Interviewer: The target is a bacterial 3-hydroxybutyryl-CoA dehydrogenase: MDTISVIGAGTMGAGIAQAVALAGFQVILYDVADDLLEESLARIQVSLDKGVARGKTDTAVAESAKSAFTLTTSLAEAAQADLIMEAAPEKMALKREIFAELDAAAPQHTIFTSNTSSLSIAALAVSTRRADKFLGLHFFNPAHIMKLVEVITGDDTSEETLNICLAFVKRLGKTAVLCKDTPAFIVNRVARPYYGEAFRSLGENMADAPTIDKLMKSIGFRMGPFELIDLIGADVNLAVTQSVYDAYYQEPKYRPHPIQRHMVEGGRLGRKTGRGFYDYNMEG

The starting minibinder is: SAERERLIEELEALLEEFVGEPGEAVMVMQIVAPMRYYTNDDIIDLIDFMKKEVAEKKAREAAQ

This is the structural model for those sequences.
């Protein structure tokens, strides 16, 4: 595996392409207009130069990465790769059209991946004749920094394809997490109970908010659940919980807690209001 | 280290300034959760990224 194609040169696509080039691959970067490609490459080059200046990236590695890019506005040219990473806008019809066009032009061995966060991998794969070589690789923004990649198999994804992609993610210096082809990311799905169980523990008088946060920090979290709610805003955090609750047909484990609604209704939103679970205007 | 804590505080201030919509809250959690695994250089890169995101958000809001 030597040549990787990235479809879409926006913020996510640029971050993916940078990570891939730094891992020693040749990169084909595709978008619909030359100006978008030139802007994206310039952003990547600035980022690589900063890495060298700070001693993060070896100069020879950065120079090799800079010379690894081929820019194209042709999907037929972008299809000439060992693995394709699709990061186009999150629209089913658009992604299906892109994958059908790539499938017609790509070698039979080429693996297709999508960075989709919400669309079914199985549903995208049926727009091609290579569903066994099709899976999701979901990167987190910004992709050149974030270490986690969710790996999503479709209905027909072969074990060989999966193993090749797991090795690919490891070669990028990233951690792969295998997921089912279901709505929402693992991180978002797991993060809701993190707050929910904290609220339930608080409401059951198991401990106070500072104690719960301290215990979670003691096992490695940068912030406990209530500190993080105060940073985000109790109202914004509640809106995410409500959205997940609705998306999973009112599944009880995602149900918003009355304590959180009380905090929001009382205007105790967190840092942005000077007061939430903690006081940010308190005299020292 | 004192340098690391100053960098984390700067990043957290940018995240607080950035977050106002549910999708942004999701990204904030994703950035904060693995904080202990970042090098100081990773934190500096995240600060640079977040400065651009905050500036672009402010520009979009001003144009509306």
């Amino acid at each position: 595996m030597d040549t990787i194609s990235v479809i879409g040169a926006g913020t996510m696509g640029a971050g993916i392409a940078q990570a891939v080039a730094l891992a020693g691959f040749q990169v084909i970067l595709y978008d619909v207009a030359d100006d978008l490609l030139e802007e994206s490459l310039a952003r990547i080059q600035v980022s690589l130069d900063k890495g060298v200046a700070r001693g993060k990236t070896d100069t020879a590695v950065a120079e090799s990465a800079k010379s690894a890019f081929t820019l194209t506005t042709s999907l037929a040219e972008a299809a000439q790769a060992d693995l394709i990473m699709e990061a186009a806008p999150e629209k089913m019809a658009l992604k299906r059209e892109i994958f059908a066009e790539l499938d017609a032009a790509a070698p039979q061995h080429t693996i297709f991946t999508s960075n989709t966060s919400s669309l079914s991998i199985a549903a995208l794969a049926v727009s091609t004749r290579r569903a066994d070589k099709f899976l999701g690789l979901h990167f987190f923004n910004p992709a050149h920094i974030m270490k986690l990649v969710e790996v999503i198999t479709g209905d027909d994804t072969s074990e060989e394809t999966l193993n090749i992609c797991l090795a690919f993610v490891k070669r990028l210096g990233k951690t792969a997490v295998l997921c089912k082809d279901t709505p929402a990311f693992i991180v978002n799905r797991v993060a809701r109970p993190y707050y929910g169980e904290a609220f339930r523990s608080l409401g059951e008088n198991m401990a106070d908010a500072p104690t719960i946060d301290k215990l979670m920090k003691s096992i490695g979290f940068r912030m406990g659940p209530f500190e993080l709610i105060d940073l985000i805003g109790a109202d914004v955090n509640l809106a995410v919980t409500q959205s997940v609750y609705d998306a999973y047909y009112q599944e009880p484990k995602y149900r918003p807690h009355p304590i959180q609604r009380h905090m929001v209704e009382g205007g105790r939103l967190g840092r942005k209001t000077g007061r939430g679970f903690y006081d940010y205007n308190m005299e020292g | 280290s004192a340098e690391r804590e100053r960098l984390i505080e700067e990043l957290e201030a940018l995240l607080e300034e950035f977050v106002g919509e549910p999708g942004e809250a999701v990204m904030v959690m994703q950035i904060v959760a693995p904080m202990r695994y970042y090098t100081n250089d990773d934190i500096i890169d995240l600060i640079d990224f977040m400065k651009k995101e905050v500036a672009e958000k402010k520009a979009r809001e001003a144009a509306q």

All structures and binding effects discussed here are predicted by computation, not measured in a laboratory.

What does E21D do to the binder in the first round?

Designer: Predicted affinity falls sharply. Binder Glu21 sits in a loop and only grazes target Val236. Aspartate keeps the charge on a shorter side chain, yet the variant cannot be placed reliably on the target. So faint a contact doesn't explain that. The starting sequence remains the working design.

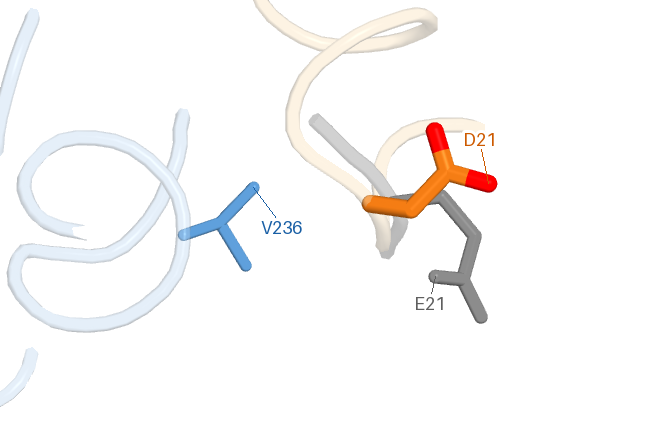
E21D near target Val236, overlaid on the earlier pose, with the old side chain gray, the new one orange and target residues blue. In every panel, a dashed line is a polar contact in that particular model; the description keeps to bonds found in a majority of the models.

Interviewer: How does L15Y/Q30T/V32L fare?

Designer: It is a far poorer predicted binder, with no dependable placement. Beforehand, binder Leu15 in the first helix brushes target Leu231. In the second helix, Gln30 rests on target Phe140 and hydrogen-bonds to Asn188, while binder Val32 lies against target Arg222 and Met223. Threonine may be too short for that hydrogen bond, but any of the changes could be responsible.

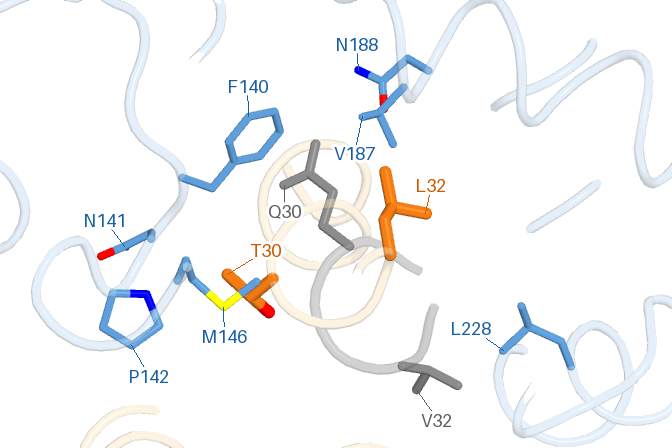
Q30T and V32L overlaid on the earlier pose, near target Phe140, Asn188 and Leu228.

Interviewer: And I8T/E12K/P22R?

Designer: It is much less likely to bind, by the model, and its position is uncertain. In the working design, Ile8 leans on target Arg222, Glu12 forms a salt bridge with that arginine, and Pro22 skims target Val236, Ala239 and Val240. Lysine at 12 would plausibly turn attraction into repulsion.

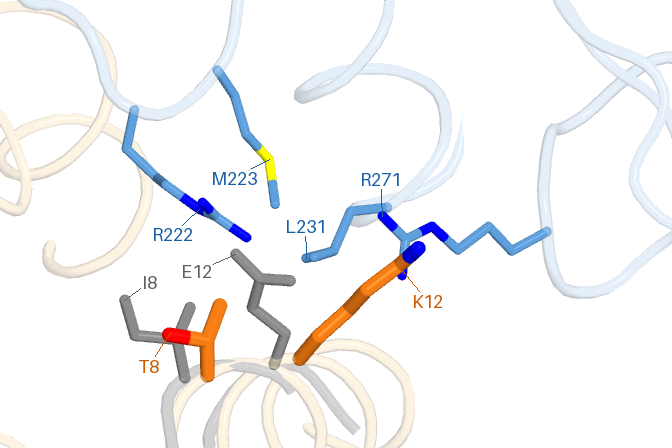
E12K and I8T overlaid on the earlier pose, near target Arg222 and Met223.

Interviewer: What about V19P/D42K/L46R?

Designer: That is expected to reduce affinity greatly, and no trustworthy complex emerges. Binder Val19, in a loop, originally contacts target Ile232. On the third helix, Asp42 pairs with target Lys56, and binder Leu46 nestles against target Pro142 and Ile145. Positive charges probably suit neither the lysine nor that nonpolar patch.

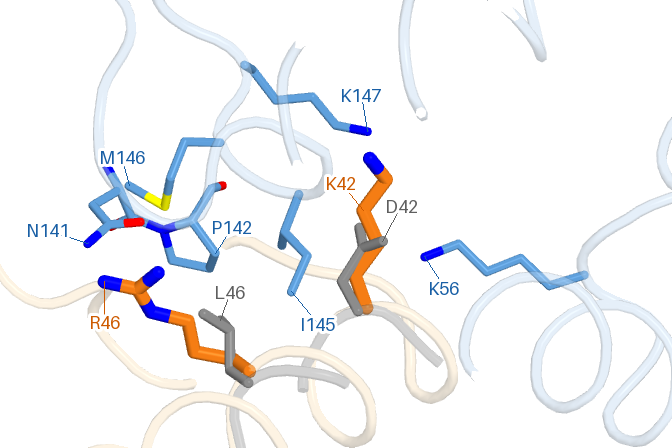
L46R and D42K overlaid on the earlier pose, near target Lys56, Pro142 and Ile145.

Interviewer: What comes of E12L/L46I/F49E?

Designer: Predicted affinity falls steeply, leaving the new contacts uncertain. Leucine cannot keep binder Glu12's salt bridge, and isoleucine reshapes position 46. Glutamate puts a charge where binder Phe49 covers target Thr11 and Pro142, which may be costly to shield from water.

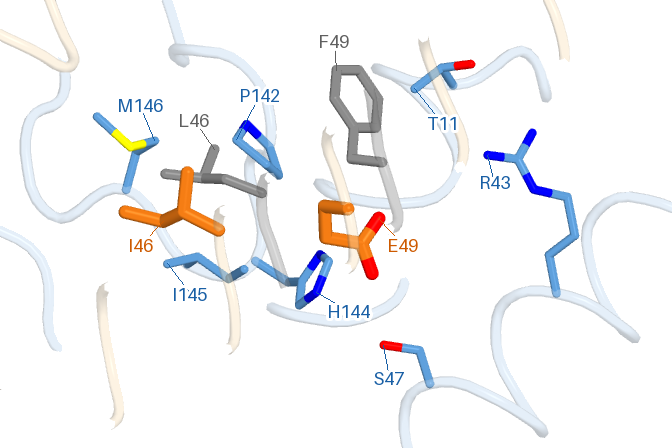
F49E and L46I, with target Thr11, Pro142 and Ile145.

Interviewer: How about E16G/D42P/D48S?

Designer: It is a much poorer predicted binder and finds no clear seat. The replaced acids all make salt bridges: binder Glu16 to target Arg271, Asp42 to target Lys56, and Asp48 to target Lys50 and Arg54. Losing them probably matters, and glycine and proline can also destabilize helices.

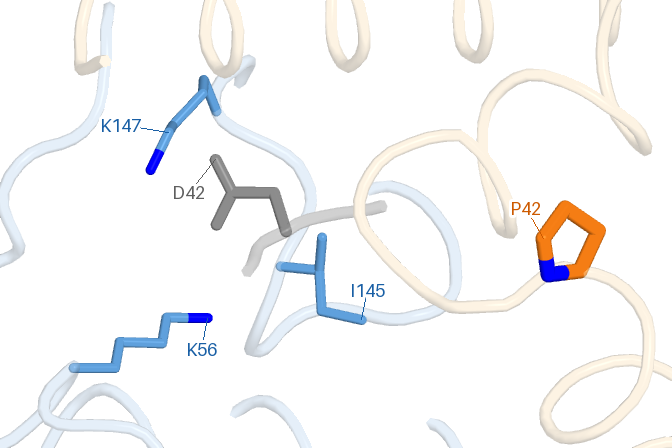
D42P overlaid on the earlier pose, near target Lys56, Ile145 and Lys147.

Interviewer: What happens with M27F/M29R/F49L?

Designer: By the model, it is far less likely to bind, and its arrangement is unresolved. Originally binder Met27 touches target Asn141, and binder Met29 sits among target Ala191, Tyr194 and Leu228. Arginine seems ill suited to that largely nonpolar spot, though the ring added at 27 or lost at 49 could also contribute.

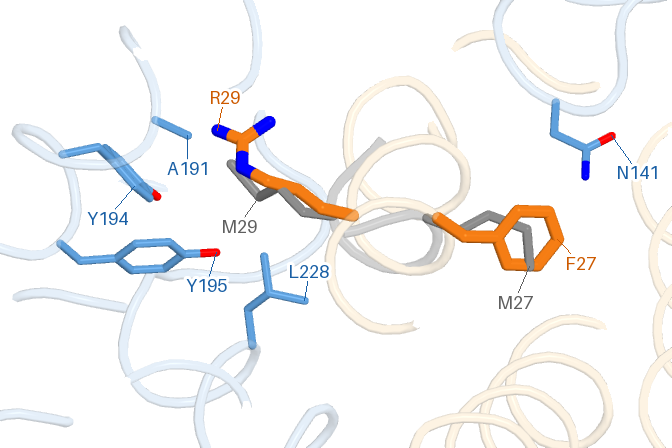
M29R and M27F, with target Asn141, Ala191, Tyr194 and Leu228.

Interviewer: And E12Q/D41E/L46M?

Designer: Predicted affinity falls, and the binder docks differently. Its residue 12 leaves target Arg222 and Met223 for Thr11 and Pro142, while residue 46 moves from target Pro142 and Ile145 to Leu231. Residue 41 loses its light touch on target Arg54 and Lys56. Removing the charge at 12 may loosen an anchor of the original orientation.

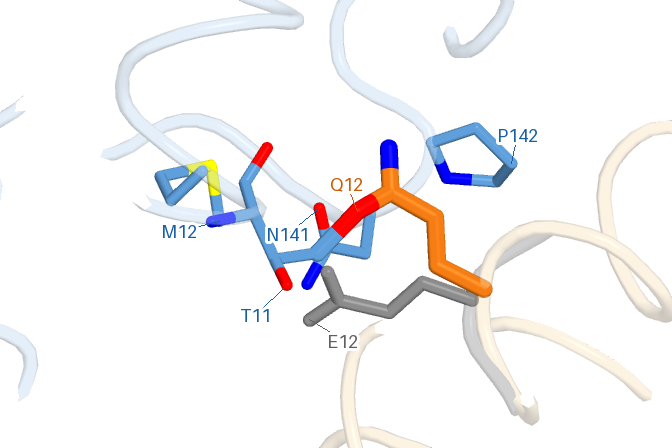
E12Q near target Thr11 and Pro142, with the old binder overlaid on the new pose.

Interviewer: Where does E12P/I31N/D42E lead?

Designer: It is expected to reduce affinity severely, with no reliable docking. Proline removes binder Glu12's salt bridge and probably distorts the first helix. Binder Ile31, which grazes target Asn141 and Met146, turns polar, and the acid at 42 lengthens, so the effects can't be separated. The working design is still the starting sequence.

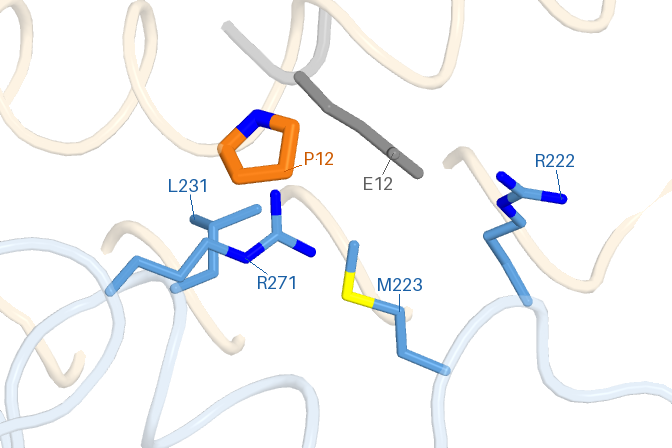
E12P overlaid on the earlier pose, near target Arg222 and Met223.

Interviewer: What does V32I do?

Designer: Predicted affinity rises. Binder Ile32 keeps valine's contacts with target Arg222 and Met223 and also reaches Leu228 and Leu231. The extra carbon apparently fills nonpolar space. Elsewhere, binder Glu53 gains a salt bridge to target Arg43, while binder Asp48 loses its bridge to target Arg54. V32I joins the working design.

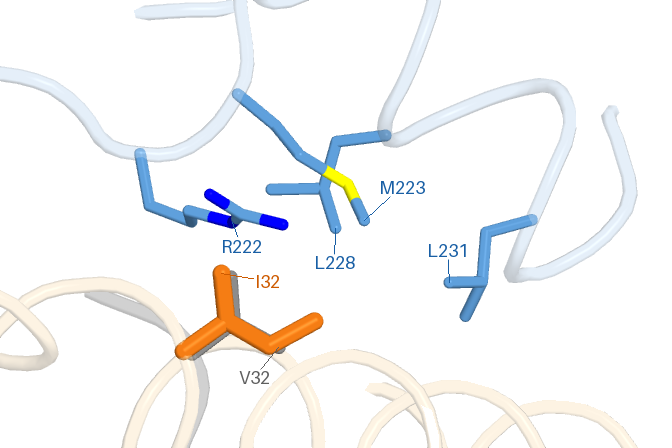
V32I, with target Arg222, Met223, Leu228 and Leu231.

Interviewer: How does Q30D/P34G/Y38I compare with that?

Designer: It is a better predicted binder and becomes the working design. Binder Asp30 stays on target Phe140 but hydrogen-bonds to the backbone of Asn141, where glutamine bonded to Asn188. Binder Gly34, like the proline, hardly meets target Met146. In the following loop, Ile38 settles against target Met146 and Lys147, whereas tyrosine only brushed the methionine.

Other contacts shift too: binder Ile31 gains target Pro142 and binder Tyr37 gains target Leu148, while binder Val26 loses target Val240. Removing a helical proline may let this segment adjust, but no single change can take the credit.

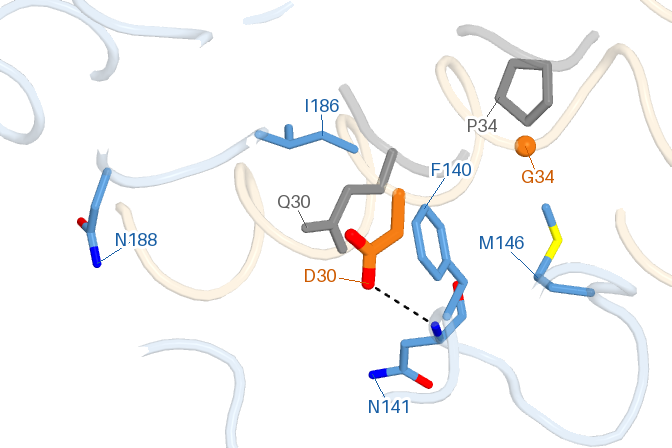
Q30D and P34G, with target Phe140, Asn141, Met146 and Asn188.

Interviewer: What about E16R/D42V/K52E?

Designer: Predicted affinity falls a long way, so the working design stands. Binder Arg16 puts a positive charge beside target Arg271, where glutamate made a salt bridge. Binder Val42 touches target Lys147 but lacks aspartate's bridges to it and to Lys56. Binder residue 52, which as lysine grazed target Arg43, now pairs with target Lys50. The electrostatic losses seem to outweigh that gain.

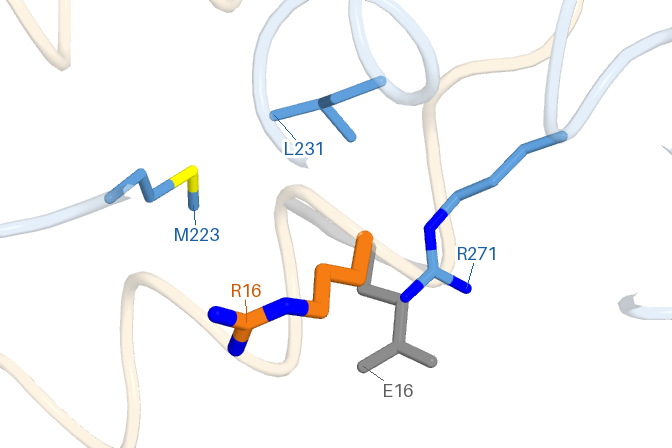
E16R near target Leu231 and Arg271, with the old binder overlaid on the new pose.

Interviewer: And M29Y/F49Y/K52E?

Designer: This set is expected to enhance affinity. Binder Met29 lay against target Ile232; Tyr29 keeps that contact, adds target Tyr195 and Val240, and hydrogen-bonds to Asn237. A ring tipped with a hydroxyl seems to suit a nonpolar site with a polar edge. Binder Tyr49 retains phenylalanine's contacts with target Pro142, His144 and Ile145. Binder Glu52 again pairs with target Lys50, and binder Asp48 regains target Arg54. Their individual contributions are unknown, and all three changes enter the working design.

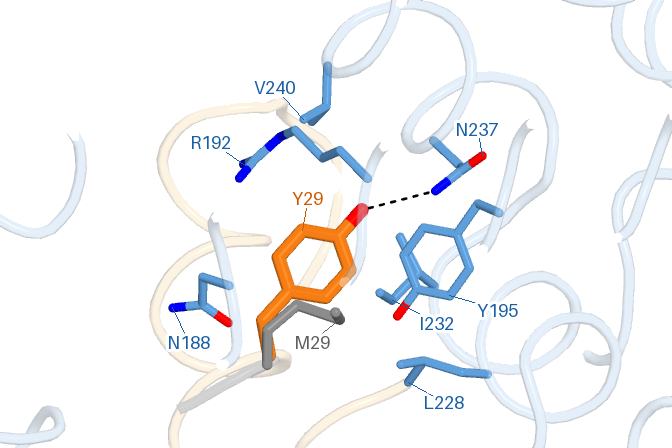
M29Y, with target Tyr195, Ile232, Asn237 and Val240.

Interviewer: What does E21D do on this background?

Designer: Predicted affinity is about unchanged, so Glu21 stays. Either acid only skims target Val236. The same change brought a large predicted loss in the first round, which suggests that its effect depends on the rest of the binder. The local contacts don't say why.

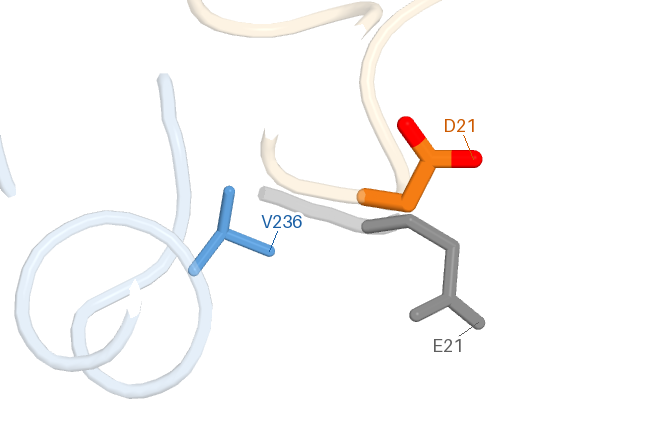
E21D beside target Val236.

Interviewer: Which design is best overall?

Designer: The one carrying M29Y/Q30D/V32I/P34G/Y38I/F49Y/K52E, a far better predicted binder than the start, with a confidently modelled interface: SAERERLIEELEALLEEFVGEPGEAVMVYDIIAGMRYITNDDIIDLIDYMKEEVAEKKAREAAQ

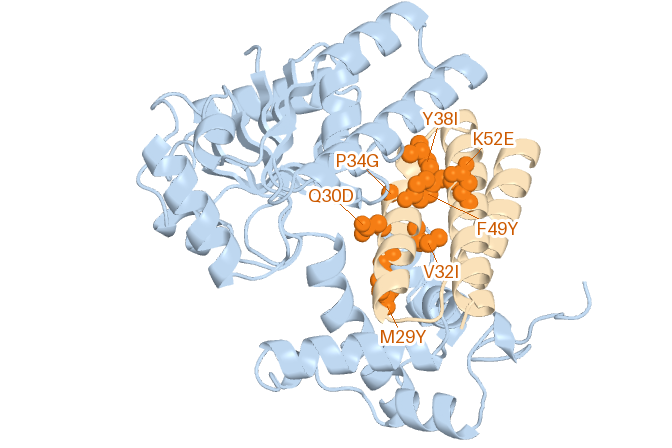
The whole final complex, with the target pale blue, the binder pale orange and side chains that differ from the start as orange spheres.

Interviewer: What does this target want from a binder?

Designer: The predictions favor a mostly nonpolar center flanked by acids. Isoleucine at binder position 32, against target Met223 and Leu228, is the only gain traced to a single change. Support for the others comes from combinations: tyrosine at 29 reaching target Tyr195 and Asn237, aspartate at 30 by the target's Asn141 backbone, and isoleucine at 38 on target Met146. Leucine at 46 and an aromatic ring at 49 cover target Pro142 and Ile145.

Around these, binder Glu5 and Glu12 face target Arg222, and binder Glu16 faces target Arg271. The binder's Asp42, Asp45, Asp48 and Glu52 meet the basic patch formed by target Lys50, Arg54, Lys56 and Lys147. The predictions disfavor combinations that remove or reverse the acids at 12, 16 or 42, put charges at 29, 46 or 49, or introduce proline into the helices.